Side-chain swaps in a nanobody designed against a bacterial GIY-YIG nuclease family protein

The target was a bacterial GIY-YIG nuclease family protein, possibly a single domain of it.

Target sequence: MDGGLYLLLLRLDEPEEITVGRLGRFEFPSGYYIYVGRAKRGLYSRAARHRRGSKRPRWHIDYLRERADWVGVEVRFGQDGECELARKVAELPGAEELVPGFGSSDCGCRTHLFYFRKLPWEEM

Starting nanobody, numbered sequentially rather than by an antibody scheme: EVQLVESGGGLVQAGGSLRLSCAASGSDSRFYLHRWYRQAPGKQRELVASIFVIGLPFYVDSVKGRFTISRDNAENTLYLQMNSLKPEDTAVYYCWDQPFDDIYADYWGQGTQVTVSS

Computed backbone of the complex, before any changes:
Amino acid sequence: MDGGLYLLLLRLDEPEEITVGRLGRFEFPSGYYIYVGRAKRGLYSRAARHRRGSKRPRWHIDYLRERADWVGVEVRFGQDGECELARKVAELPGAEELVPGFGSSDCGCRTHLFYFRKLPWEEM
Amino acid sequence: EVQLVESGGGLVQAGGSLRLSCAASGSDSRFYLHRWYRQAPGKQRELVASIFVIGLPFYVDSVKGRFTISRDNAENTLYLQMNSLKPEDTAVYYCWDQPFDDIYADYWGQGTQVTVSS
């Protein structure tokens, strides 16, 4: 009842080489990262957990979050279609898919993590 | 502290158009999640549209294809372009802002009335 979809926006200030659980080791360039996720219940609690910088990793995103700064989150209660939302993010200008299989074990999507060198509203 | 002021409401015939504006002041809101809500008489307030910081809009089904949410960051102003208006769109429209770094905080405007006559 209080579940749904969410988009996390994270920022990595310096390039990092990060081991993402059993997916392997990947180079993460500096810039912005959007992660698409779903919570069956407790959407605000899930978002708050992702905001915490230090915690035991449970999901792929936790490995990135340990290194990347929190920028924000959007939540969408009552919605299904996590993979459809991921495809919409993949179609945004500048989106890159650096880590196949990231957060997408339950769907046919290639990844739920998207990298952006810069965002349209920033001159960084 | 963010202050939000809506404008652009009014009376319009069905099929017409209105453009709502929400001017924000009091702090830099470039890193805020922005939404429009509406509340019809005797009903609960409902989400209409939202826009994420990267320009990815979301619309509820009842307004898809008719309404367009947008933001002018230089003017610190959120817009809602409403086309093909129906009597069912009659409501008080509210803008809403949330800081990206605090999902428990939010700011509301005082609302602007939209009335669509048949």

All structures and effects on binding described here were computed rather than measured, and may be mistaken.

1. The first candidate carried P57->Q/F100->Y, in CDR2 and CDR3 of the binder. Its parent, the starting design, could not be placed reliably on the target, so neither old residue had assignable contacts. The candidate ranked worse and was dropped. Its placement was also uncertain, leaving no structural basis for blaming either the loss of the rigid proline or the added hydroxyl.

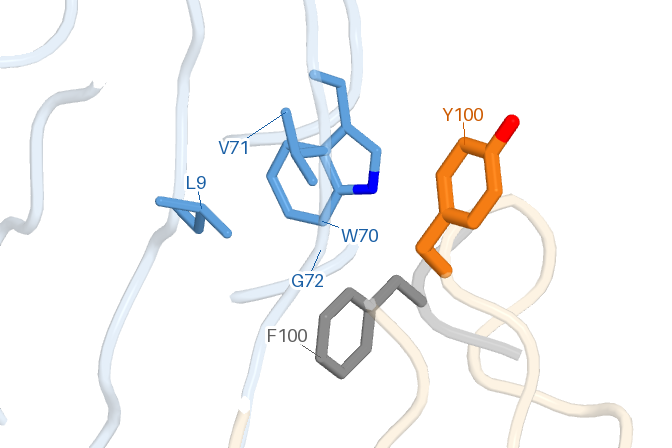
The F100->Y swap near target L9, W70, V71 and G72, with the old side chain gray, the new one orange and target residues blue. These views use one predicted model apiece and draw its polar contacts as dashes; the text goes by what most predictions agree on, which may be fewer bonds.

2. I54->S exchanged a branched hydrophobic side chain in CDR2 for a small polar one. What I54 touched in the parent was unknown. Predicted affinity was lower, and the starting design was retained. The model again gave no dependable binding mode. Removing nonpolar surface may have been costly, but no contact could be cited in support.

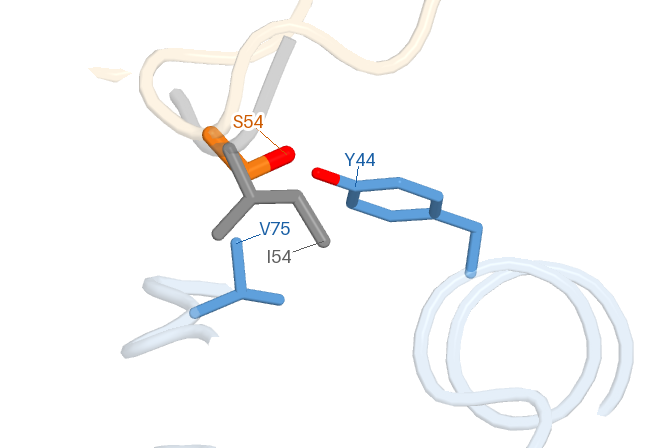
The I54->S swap with target Y44 and V75, the old binder superimposed on the new pose.

3. F52->Y/F58->S altered two CDR2 phenylalanines, neither of which had established partners on the target. The pair was computed to be unfavorable and was not kept. Both swaps made the loop more polar, but the complex remained ill-defined and their effects could not be separated.

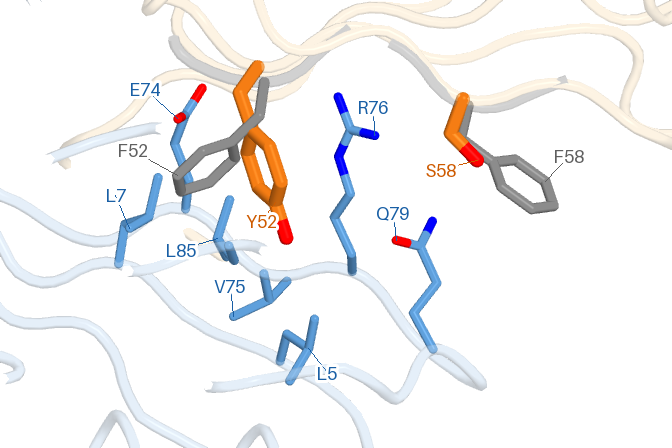
The F52->Y/F58->S swaps with target residues including L7, E74, R76, Q79 and L85, the old binder superimposed on the new pose.

4. F52->M replaced the first of those rings, still without known contacts, with a flexible thioether chain. This candidate ranked far better and became the parent. The binder now adopted a well-defined pose, with M52 lying against target L7 and E74, both on strands, and L85 on a helix. Methionine is hydrophobic but can bend, and it probably fitted between these residues in a way that a rigid aromatic ring could not.

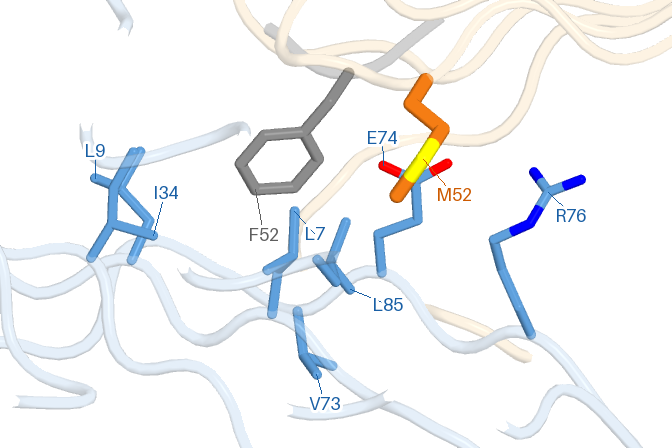
The F52->M swap among target residues including L7, E74, R76 and L85.

5. In CDR3, I103 rested against Y44 on a target helix and was changed by I103->P. The swap was predicted to be damaging and was discarded. P103 touched target V73 instead of Y44. The likely costs were the loss of nonpolar contact with the tyrosine and the restriction that proline imposes on a loop backbone.

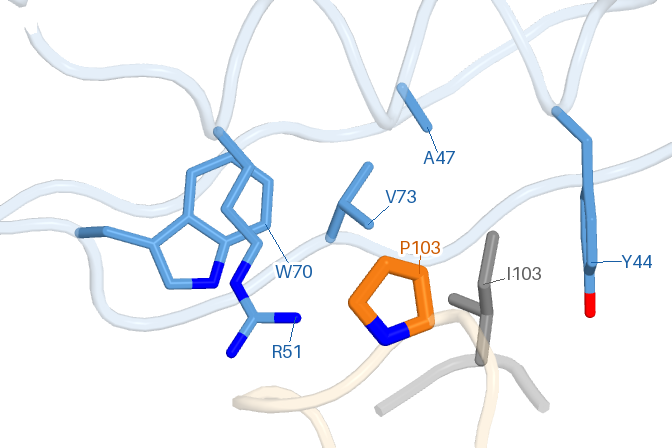
The I103->P swap with target Y44, A47, R51, W70 and V73.

6. F100->Y was next examined alone. Binder F100 contacted target L9 and the strand from V71 to E74, and its backbone was hydrogen-bonded to that of V73. Predicted affinity was much lower, so the parent was unchanged. Y100 preserved the backbone bond but packed against only V71 and G72. Elsewhere, binder F31 lost contact with target V71, and binder framework residue N73 lost its hydrogen bond to the target W121 backbone. The largely nonpolar site apparently could not accommodate the hydroxyl without disturbing other parts of the interface.

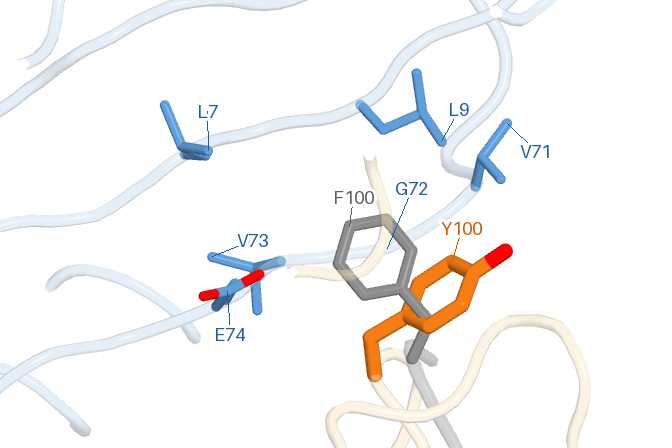
The F100->Y swap with target L7, L9 and V71 through E74.

7. V53->D introduced a charge into CDR2, where the valine lay against target W121 and formed a hydrogen bond to target E74 through its backbone. The candidate ranked far worse and was set aside. It could no longer be positioned with confidence. Aspartate would have removed a hydrophobic partner of the tryptophan while bringing a carboxylate close to E74, and either effect could have undermined the pose.

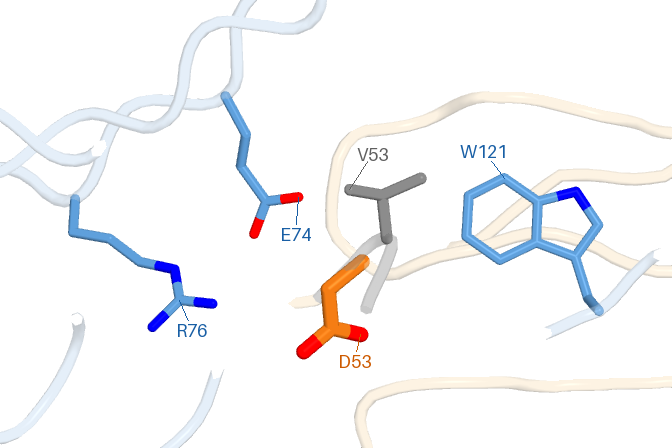
The V53->D swap with target E74, R76 and W121.

8. R30->Y changed a CDR1 residue that engaged the loop near the target's C terminus. R30 contacted W121 and E122, formed a salt bridge with E122, and made a backbone hydrogen bond with W121. This swap was computed to be unfavorable, and arginine was kept. Y30 had no persistent partner on the target. A neutral ring could not replace the charge pair, whose loss plausibly loosened the other contacts at this position.

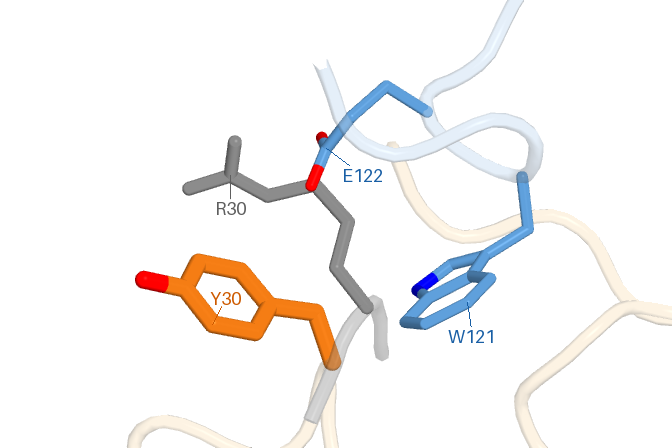
The R30->Y swap beside target W121 and E122.

9. F100->I placed a smaller aliphatic residue at the CDR3 position where phenylalanine had covered target L9 and V71 through E74. The swap was predicted to be advantageous and was carried forward. I100 contacted L9, G72 and V73 and retained the backbone hydrogen bond to V73, while binder I103 gained a contact with V73. Isoleucine thus did better despite touching less of the target itself. Its compact, beta-branched shape may have suited pairing with a strand and let CDR3 settle more closely. Taken with the tyrosine result, this suggested a nonpolar site with limited room.

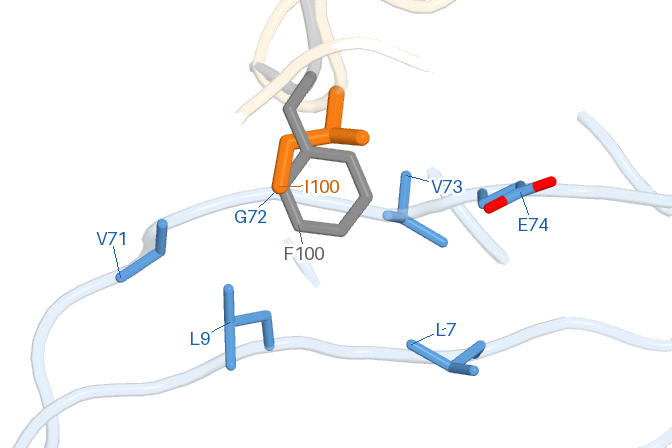
The F100->I swap with target L7, L9 and V71 through E74.

10. L33->P/I100->F combined a proline in CDR1 with a return to phenylalanine in CDR3. In the parent, L33 touched target E74, and I100 lay against L9, G72 and V73. Predicted affinity was far lower, and neither swap was adopted. P33 made no lasting contact, and F100 kept only the backbone bond to V73. Binder R30 lost its interactions with W121 and E122, including the salt bridge. New contacts appeared from binder R35 to the target V75 backbone, from binder V53 to E74 and from binder Q98 to Y44, but evidently did not compensate. The reversion gave up a favorable swap, and proline may additionally have distorted CDR1, although it was never tested alone.

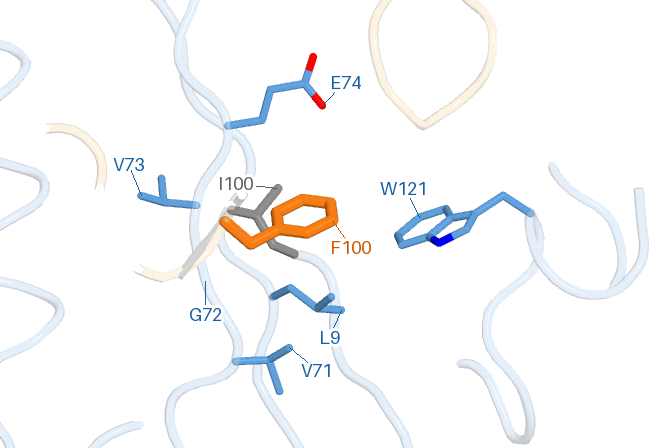
The I100->F swap with target L9, V71 through E74 and W121.

11. F58->D put an acidic residue at a CDR2 position whose phenylalanine had no consistent target contact in this parent. The swap was predicted to be tolerated, with essentially no change in rank, and the parent was retained. D58 formed a salt bridge with target R76. Such a pair may yield little net benefit when exposed, because both charges are already well solvated by water.

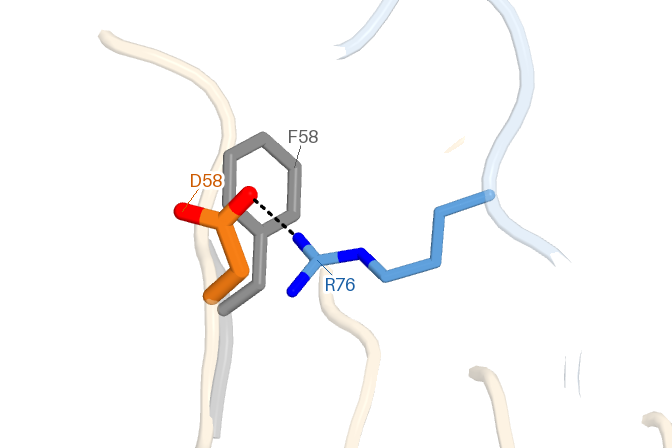
The F58->D swap beside target R76.

12. L56->I/A105->V introduced beta-branched residues into CDR2 and CDR3. L56 leaned on K88 in a target helix, whereas A105 did not regularly reach the target. The candidate ranked worse and was not pursued. I56 still touched K88 and V105 remained unengaged, so the contacts did not explain the decline, and neither swap could be singled out.

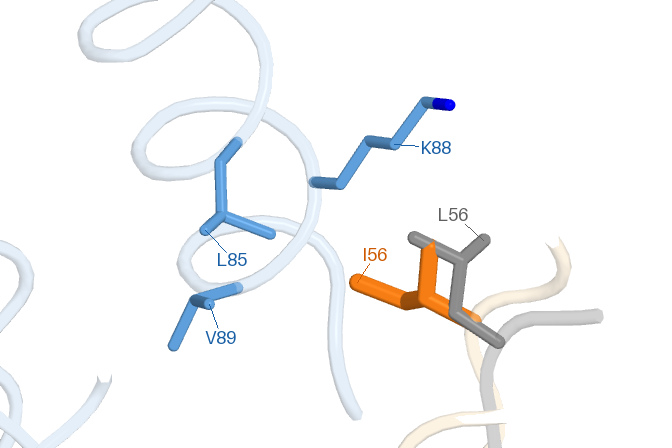
The L56->I swap with target L85, K88 and V89.

13. L56->M exchanged the same leucine, whose partner was target K88, for a longer unbranched residue. This was computed to be strongly unfavorable, and leucine stayed. M56 reached target E84 as well as K88, and binder V53 gained a contact with E74, but binder I100 lost its contact with target L9. The longer chain may have shifted the binder enough to unseat CDR3 from its hydrophobic site. Methionine's benefit at position 52 therefore did not extend to this nearby position.

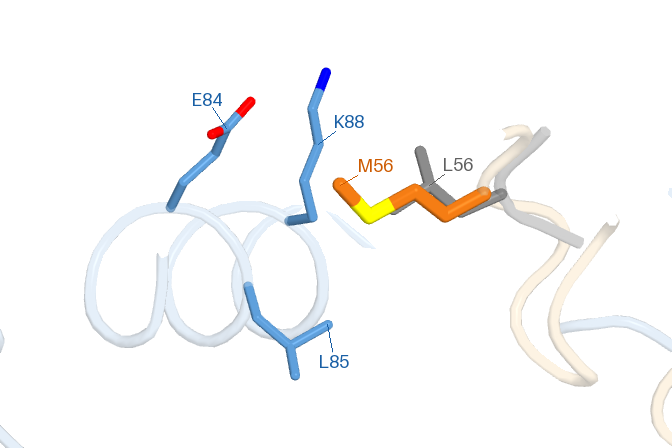
The L56->M swap with target E84, L85 and K88.

14. L33->Q/D101->R made one swap in CDR1 and reversed a charge in CDR3. L33 had contacted target E74, and D101 had made a backbone hydrogen bond with target R51. Predicted affinity was higher, and this candidate became the parent. Q33 maintained the contact with E74, R101 only grazed target R51, W70, V71 and G72, and binder M52 gained a contact with target R76. A polar amide may be a better neighbor for glutamate than leucine is, while the faint contacts of R101 offered no clear explanation. The gain could be credited only to the pair.

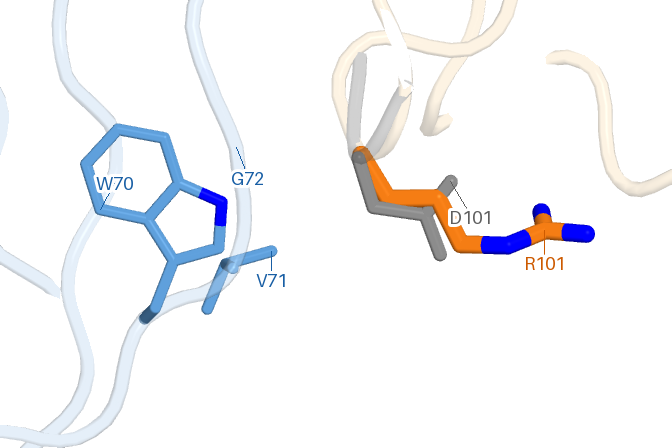
The D101->R swap with target W70, V71 and G72.

15. D102->N removed a negative charge from a CDR3 residue that had no stable contact with the target. The candidate ranked about the same as the parent and did not replace it. N102 likewise found no partner, consistent with a position outside the interface where this charge mattered little.

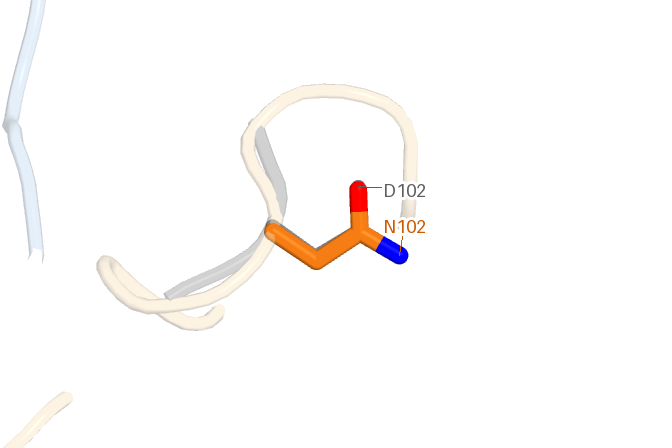
The D102->N swap, with no target residue near enough to be drawn.

The best design overall was candidate 14, which carried L33->Q/F52->M/F100->I/D101->R relative to the start. It ranked far better than the starting nanobody, and its interface was modelled with confidence.

Final sequence: EVQLVESGGGLVQAGGSLRLSCAASGSDSRFYQHRWYRQAPGKQRELVASIMVIGLPFYVDSVKGRFTISRDNAENTLYLQMNSLKPEDTAVYYCWDQPIRDIYADYWGQGTQVTVSS

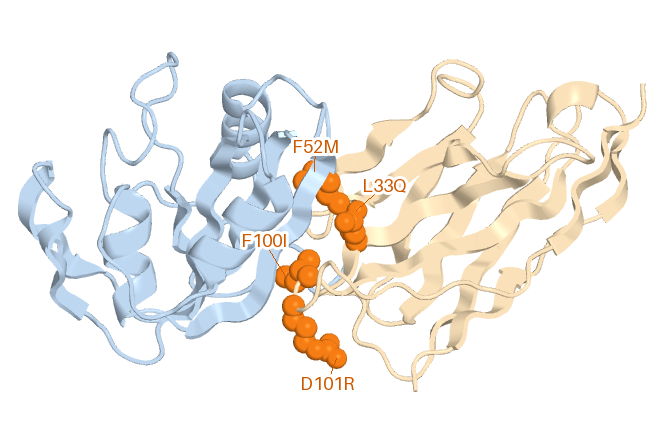
The final complex, with the target pale blue, the binder pale orange and the side chains that differ from the start as orange spheres.

For this target, the predictions favored a binder that followed the V71 to R76 strand and covered the hydrophobic residues beside it. Binder position 52 was best served by a flexible nonpolar methionine against target E74, R76 and L85. Position 100 preferred a compact isoleucine against L9 and V71 through V73, with a backbone hydrogen bond to V73. Valine at 53, whose backbone bonded to E74 and W121, isoleucine at 103 against Y44 and V73, and leucine at 56 against K88 were worth keeping, as was arginine at 30 for its salt bridge with E122.

In the final model, binder F31 also covered target L9, V71 and L119, and binder I54 covered L7, L92 and W121. Binder Y104 met Y44, binder S50 hydrogen-bonded to R76, and framework N73 bonded to the target backbone at W121 and M124. Glutamine at 33 and arginine at 101 were supported only together. The predictions argued against aromatic rings at 52 and 100, especially tyrosine at 100, and against aspartate at 53, tyrosine at 30, methionine at 56 and proline at 103 or possibly 33. Neither a new salt bridge from position 58 nor removal of the charge at 102 brought a predicted gain.